# Side-chain replacements in a minibinder against a UPF0033 domain-containing protein

The target was a UPF0033 domain-containing protein from unclassified Candidatus Omnitrophota, and its sequence here may represent a single domain. The site was mostly helical, combining small and hydrophobic side chains with several charged ones.

Target sequence: MTGMQDAAVMTVDVRDMTCAQALAVVARAISHRANGQRLHVLYNAQDVKRDLMVWAADRGVKMSEAGPDRLQVHR

Starting minibinder, 78 residues: SPFELFLRLAKDLIAKNQKAFAAGTGDLAINIDIMHDIMEIMKDLIPSLSGKERKKLEKAANEIFELAEKYKARLANQ

The predicted pose of the binder on its target:
């Protein structure tokens, strides 16, 4: 099995953050990512997930589940 | 709705940072950065709102701005 699993994935950890802190961190990470860089978001609160998804939809940011406690931000 | 999201976030952010300011706890620079980031996102949303929703969110953004200025003044006196 291949080394594609090691490709440049930036992981942003917003576990145990407030919704405001998590959104600020994720928005900053998205604005700073390299073109084509994959971004994953680790969360552990459903209200954080909900708020991130609402924000992403409003801003036209493609964001989807990549696992039970993980979101991915598409290019 | 994005309006309901950001009004709730703004109110929670204001309440949390008012308490932290009064108690002298937390990192001043980090709290300023978070408040600034949320204000910028709110500024992007506000023009798409109308009527009462816009006024409510503008008021909340101004309250965050004033609170961030208090934090900056304290930081400058350290």

On the target, the site included Thr18 in a loop, a helical stretch from Cys19 to Arg28, and another helical surface bearing Asp51, Val54, Trp55, Asp58 and Arg59. The binder faced it mainly with helices 1 and 2.

All structures and changes in binding were computed, not measured. Each design was made from the incumbent, the best sequence up to that point, and compared with it.

## I38F and S48E

The paired replacements I38F and S48E, both in binder helix 2, outperformed the starting design in silico. Ile38 had rested against target Ala20, whereas the larger Phe38 covered Ala24 as well. Ser48 had lacked a stable partner, and Glu48 formed a salt bridge with target Arg59, although it also approached the similarly charged Asp58.

Alanines leave room for an aromatic ring to lie close to a helix, so either the packing or the salt bridge could have helped. Their effects were not separated, and both replacements were carried forward.

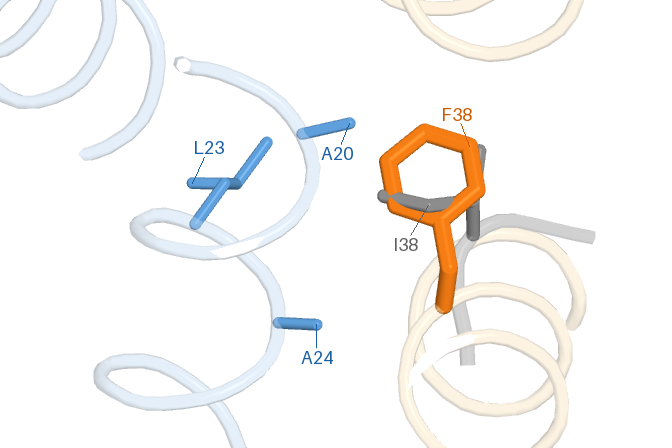
I38F beside target Ala20, Leu23 and Ala24, with the old side chain in gray, the new one in orange and target residues in blue. Each close-up shows one of several predicted models, with close polar atoms joined by dashes; the text follows the consensus of the predictions, so the two can differ.

## K16Q

Predicted affinity increased greatly with K16Q in helix 1. Lys16 had leaned against target Thr18, and Gln16 made a hydrogen bond to it. A neutral amide probably suited this uncharged polar residue better than a lysine, whose charge is costly to shield from water. This design became the incumbent.

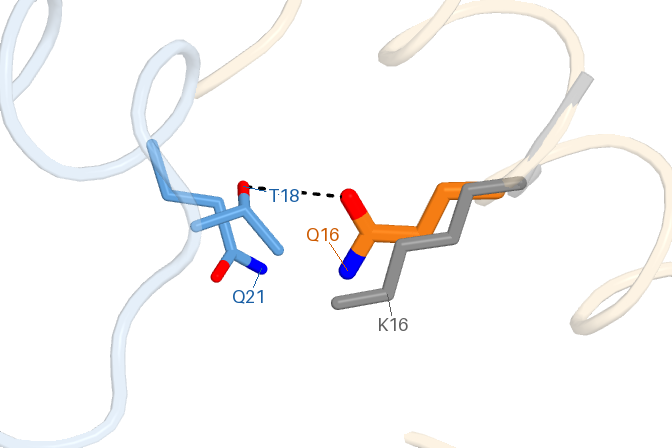
K16Q with target Thr18 and Gln21.

## L13Y

L13Y, in helix 1, was predicted to be strongly deleterious. Leu13 had sat against target Ala20, but the tyrosine variant could not be placed reliably on the target. The ring may have been too large for this close approach, though no dependable new contacts were available to check that idea. Leu13 stayed.

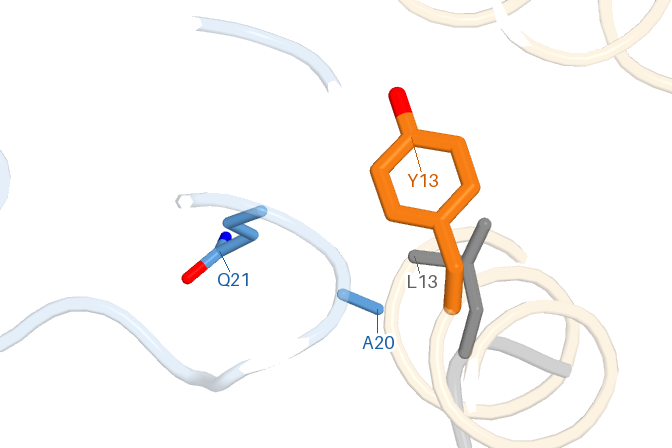
L13Y near target Ala20 and Gln21.

## L5I

The L5I design underperformed the incumbent in silico by a wide margin. Near the start of helix 1, Leu5 had contacted target Asp51 and Trp55, while Ile5 met Val54 instead. Isoleucine is as large as leucine but branches closer to the backbone, so shape apparently mattered beyond hydrophobicity alone. The replacement was dropped.

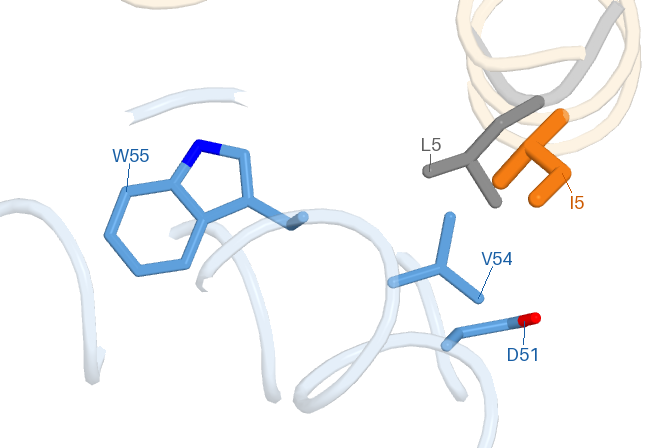
L5I with target Asp51, Val54 and Trp55.

## L5K

At the same position, L5K had a large negative predicted effect and was set aside. Leucine's packing against target Asp51 and Trp55 gave way to a complex with no trustworthy arrangement. Lysine could in principle pair with the aspartate, but that possibility seemingly did not offset the loss of a branched, nonpolar side chain.

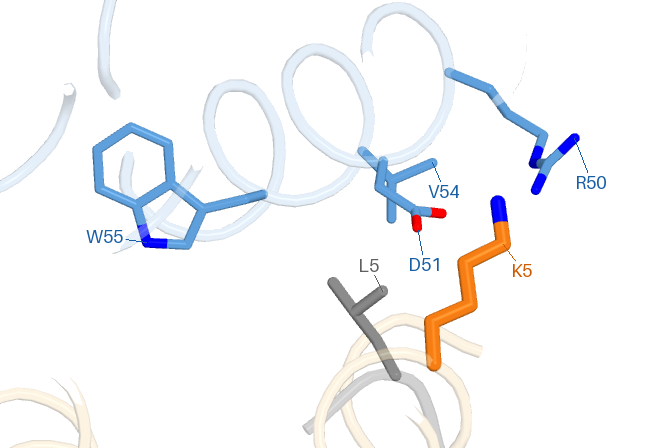
L5K laid onto the earlier design's pose, with target Arg50, Asp51, Val54 and Trp55.

## L9Q and Q16F

With L9Q and Q16F together in helix 1, predicted affinity decreased sharply. Leu9 had touched target Cys19, Ala20 and Leu23. Gln9 kept Cys19 and Ala20, lost Leu23 and hydrogen-bonded to target Asp51. Phe16 gave up the hydrogen bond to target Thr18 and only grazed Gln21.

A polar group had entered a nonpolar patch while a nonpolar ring had displaced a polar contact. Either could have explained the decrease, and neither was kept.

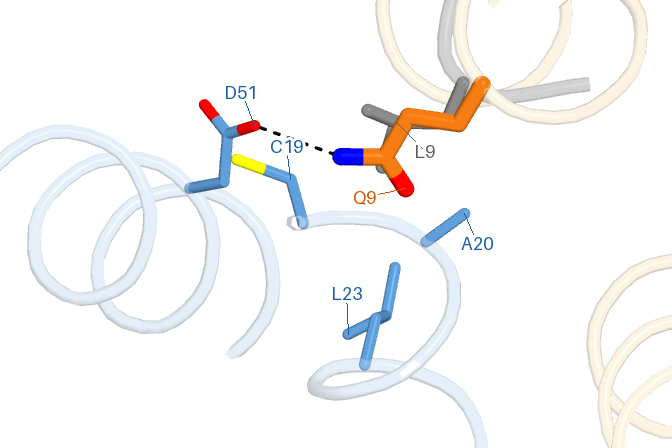
L9Q among target Cys19, Ala20, Leu23 and Asp51.

## L5K and R8N

Combining L5K with R8N was predicted to be highly deleterious. In the incumbent, Leu5 lay against target Asp51 and Trp55, and Arg8, a helical turn away, formed a salt bridge with Asp51. The variant had no convincing docked arrangement. Because L5K had already fared badly alone, the result showed only that R8N did not rescue it. The incumbent stood.

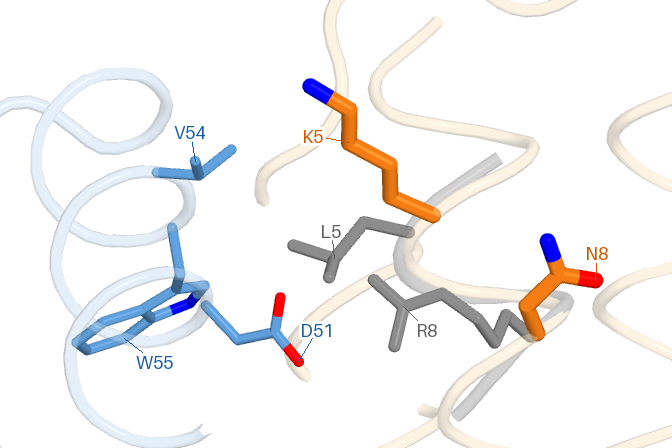
L5K and R8N laid onto the earlier design's pose, with target Asp51, Val54 and Trp55.

## D37Q

D37Q, in helix 2, greatly underperformed in silico. Asp37 had nestled against target Ala24 and Arg28, making a salt bridge with the arginine. Gln37 merely brushed Ala24, Val25 and Arg28. Glutamine is longer and uncharged, so the lost charge pairing and looser fit were plausible causes. Asp37 was retained.

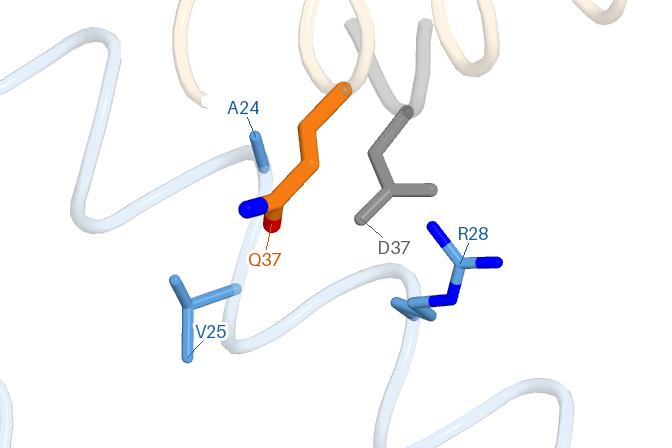
D37Q facing target Ala24, Val25 and Arg28.

## K70L

The replacement K70L was predicted to be roughly neutral. This position lay in binder helix 3, where neither lysine nor leucine made a lasting contact with the target. Removing a charge outside the interface apparently mattered little, and the incumbent kept Lys70.

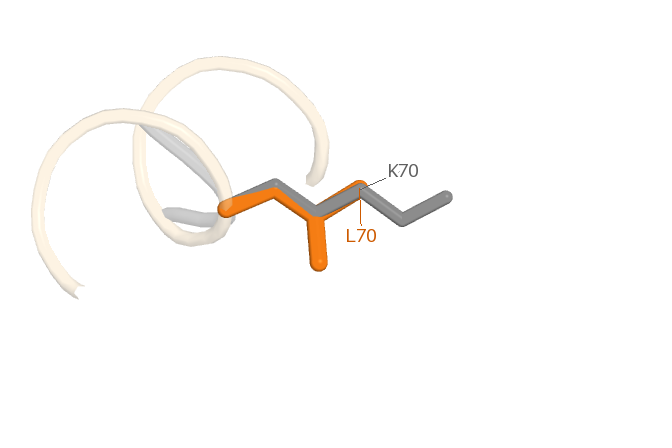
K70L, with no target residue close enough to be drawn.

## R8I

Predicted affinity decreased steeply with R8I in helix 1. Arg8 had paired with target Asp51 while lying near the positive charge of target Arg50. With isoleucine, the binder's placement became uncertain. The salt bridge was probably worth more than any relief from repulsion, and a nonpolar side chain offered little to these charged neighbors. Arg8 remained.

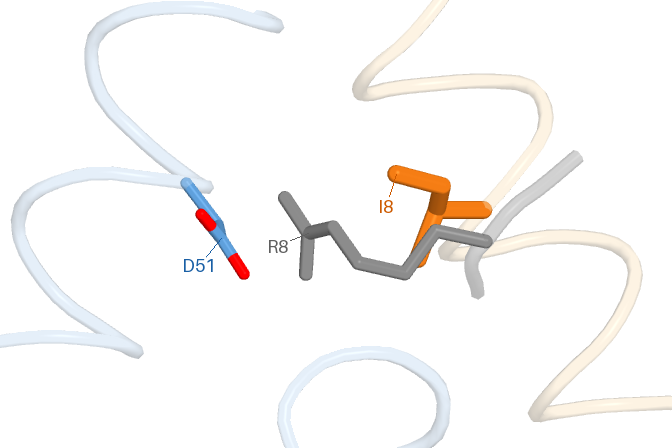
R8I beside target Asp51.

## L9W

The predicted effect of L9W, in helix 1, was strongly negative. Of leucine's target partners, Trp9 kept Leu23 but lost Cys19 and Ala20, instead touching Asp51 and hydrogen-bonding to it. Binder Leu5 also lost its packing against target Asp51 and Trp55.

The bulky indole seemed to disturb the surrounding fit by more than a hydrogen bond could repay, and Leu9 was kept.

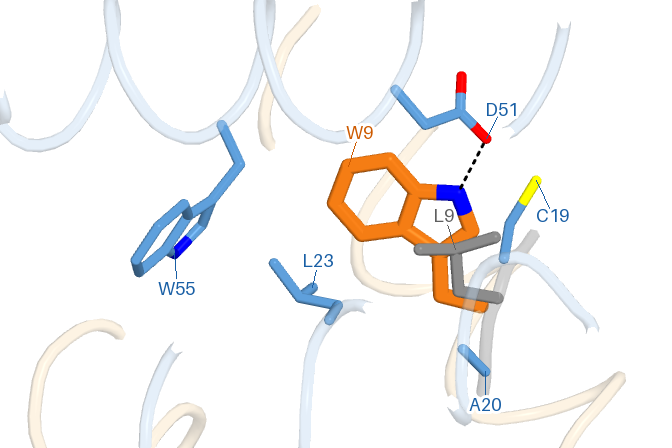
L9W with target Cys19, Ala20, Leu23, Asp51 and Trp55.

## D37W

The D37W design underperformed heavily in silico and was discarded. Trp37 lay against target Arg28 and reached His32, but lacked the aspartate's contact with Ala24 and its salt bridge to Arg28. Aromatic rings can stack favorably on arginine, yet here that contact appeared a poor substitute for an opposite charge.

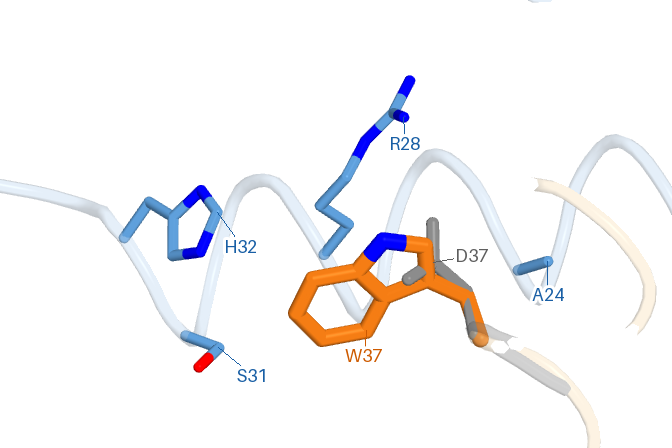
D37W near target Ala24, Arg28, Ser31 and His32.

## P2Y

P2Y, in the loop before helix 1, decreased predicted affinity. Pro2 had touched target Asp58, and Tyr2 spread across Trp55, Asp58 and Arg59. The broader contact did not explain the decrease. Proline's restricted backbone may have helped organize the start of the helix, and it stayed in the incumbent.

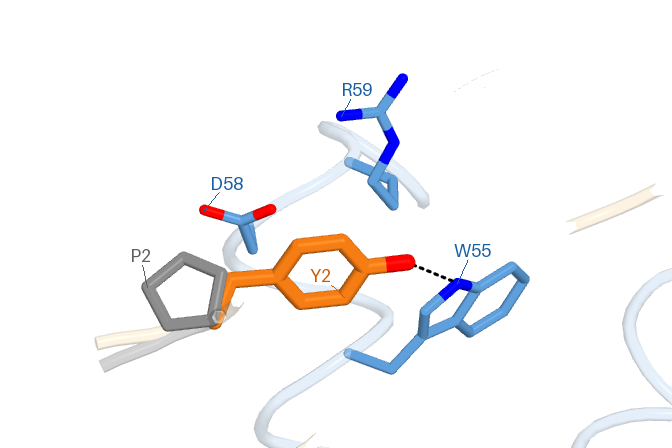
P2Y alongside target Trp55, Asp58 and Arg59.

## I41V

I41V, in helix 2, was predicted to be beneficial. Ile41 had pressed against target Leu23 and Ala27, whereas Val41 only skimmed those residues and Trp55. Lighter contact did not itself account for a gain, but removing a methylene group may have eased crowding while preserving nonpolar character. Val41 was carried forward.

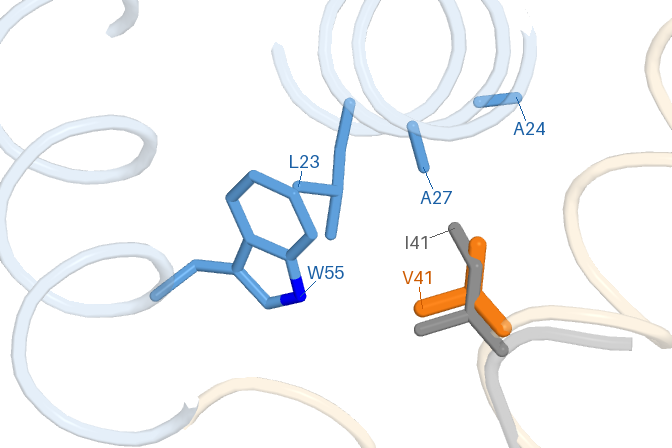
I41V with target Leu23, Ala24, Ala27 and Trp55.

## L13G

A large decrease in predicted affinity followed L13G. The side chain that had covered target Ala20 was gone, and no reliable binding mode emerged. Glycine could also have destabilized helix 1. Taken with the tyrosine result, this suggested a need for a medium-sized nonpolar residue, and Leu13 held its place.

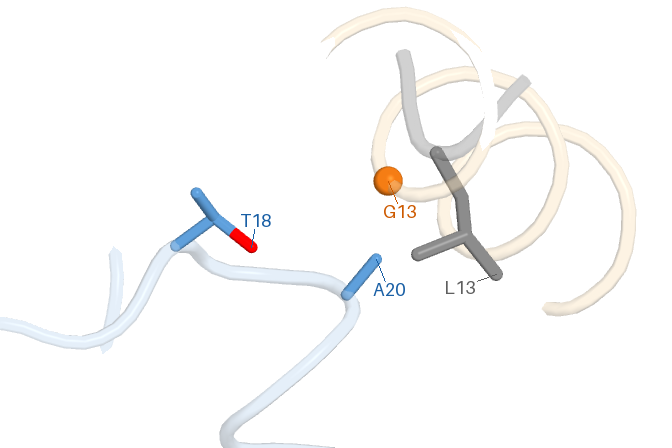
L13G near target Thr18 and Ala20.

## D37Y

D37Y was predicted to be severely deleterious and was not adopted. Tyr37 preserved packing against target Ala24 and Arg28 but could not form the salt bridge. Elsewhere, binder Arg8 no longer lay close to target Arg50.

Glutamine, tryptophan and tyrosine made different contacts at position 37, yet all removed the negative charge. That shared loss was the simplest explanation for their outcomes, although all were also larger than aspartate.

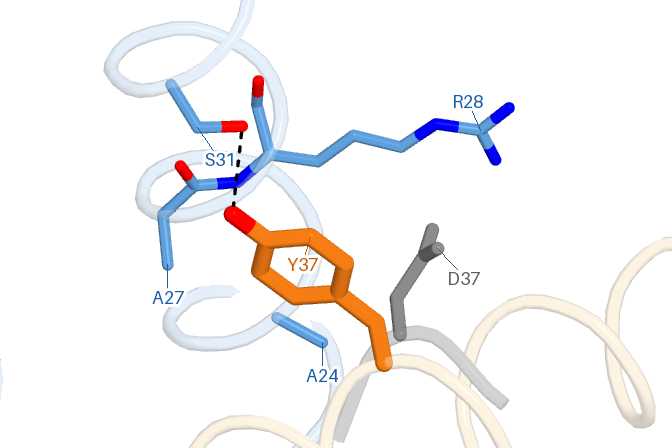
D37Y beside target Ala24, Ala27, Arg28 and Ser31.

## P2N and V41M

The design carrying P2N and V41M underperformed the incumbent in silico. Where Pro2 had simply touched target Asp58, Asn2 added hydrogen bonding to it, including through the backbone, and reached Trp55. Met41 replaced valine's light touch with packing against target Leu23, Ala24, Ala27 and Trp55, while binder Asp37 lost contact with Ala24.

The longer methionine might have shifted helix 2, or the loss of proline might have been costly. The pair left this unresolved, and both replacements were dropped.

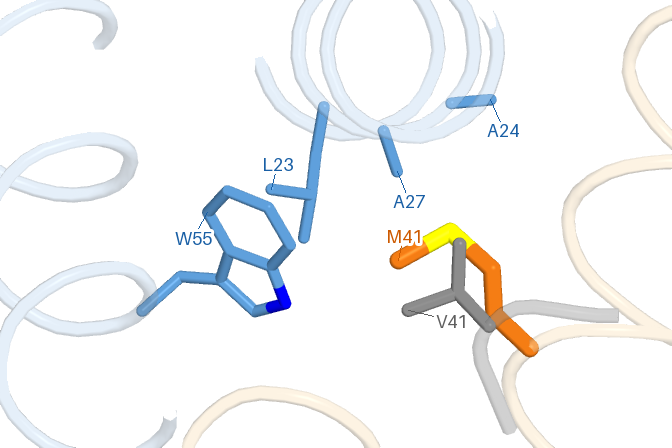
V41M among target Leu23, Ala24, Ala27 and Trp55.

## F6I

The predicted effect of F6I, in helix 1, was positive. Phe6 had rested on target Trp55, whereas Ile6 made only glancing contact with Leu23 and Trp55. Other binder residues gained: Leu5 met target Val54, Leu9 met target Leu23, and Asp44 formed a salt bridge with target Arg59. Binder Arg8 was also no longer near target Arg50.

Removing the ring may have let both helices settle more favorably on the site. This design became the incumbent.

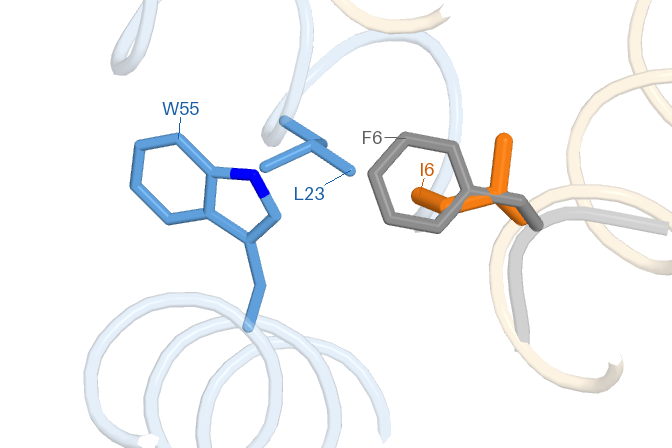
F6I with target Leu23 and Trp55.

## V41M

Made alone on the incumbent containing Ile6, V41M greatly decreased predicted affinity. Met41 packed against target Leu23, Ala27 and Trp55, which valine had scarcely reached. However, binder Leu5 lost target Val54, and binder Asp44 lost its salt bridge to target Arg59.

Both contacts had been gained with F6I, suggesting that extra bulk near Trp55 undid that closer fit. Val41 was retained.

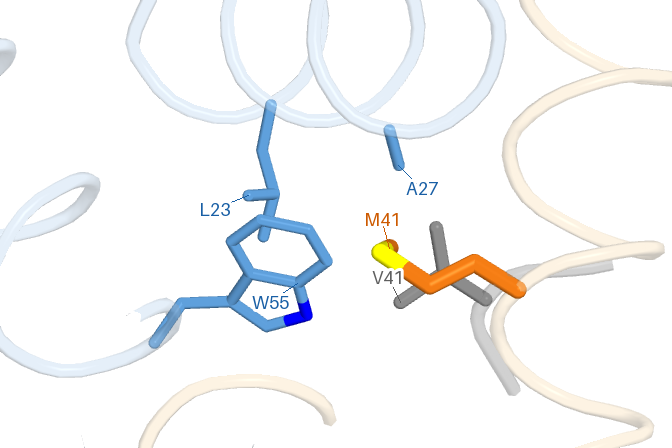
V41M facing target Leu23, Ala27 and Trp55.

## The resulting design

The best design overall carried F6I, K16Q, I38F, I41V and S48E. It far outperformed the starting design in silico, and its interface was predicted with confidence.

Final sequence: SPFELILRLAKDLIAQNQKAFAAGTGDLAINIDIMHDFMEVMKDLIPELSGKERKKLEKAANEIFELAEKYKARLANQ

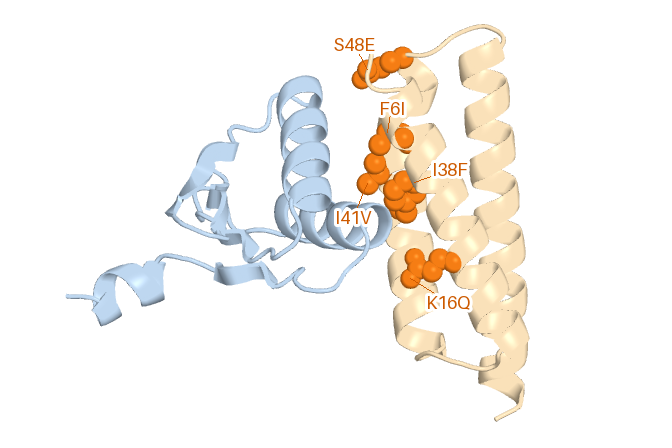
The whole final complex, with the target in pale blue, the binder in pale orange and side chains that differ from the start as orange spheres.

## What this target wanted from a binder

On binder helix 1, the predictions favored leucines: Leu5 against target Asp51, Val54 and Trp55, Leu9 against Cys19, Ala20 and Leu23, and Leu13 against Ala20. Around them, they favored matched polar partners, with binder Arg8 paired to target Asp51, Gln16 to Thr18, and Asp37 to Arg28. On helix 2, Phe38 covered target Ala20 and Ala24, while Asp44 and Glu48 engaged target Arg59, though Phe38 and Glu48 were supported only as a pair.

At binder positions 6 and 41, near target Leu23 and Trp55, the predictions preferred the modest nonpolar side chains of isoleucine and valine, respectively. Proline remained the best option tried at position 2. The predictions disfavored reshaping the interface leucines, removing the charge at position 8 or 37, and adding bulk that won local contacts at the expense of those elsewhere.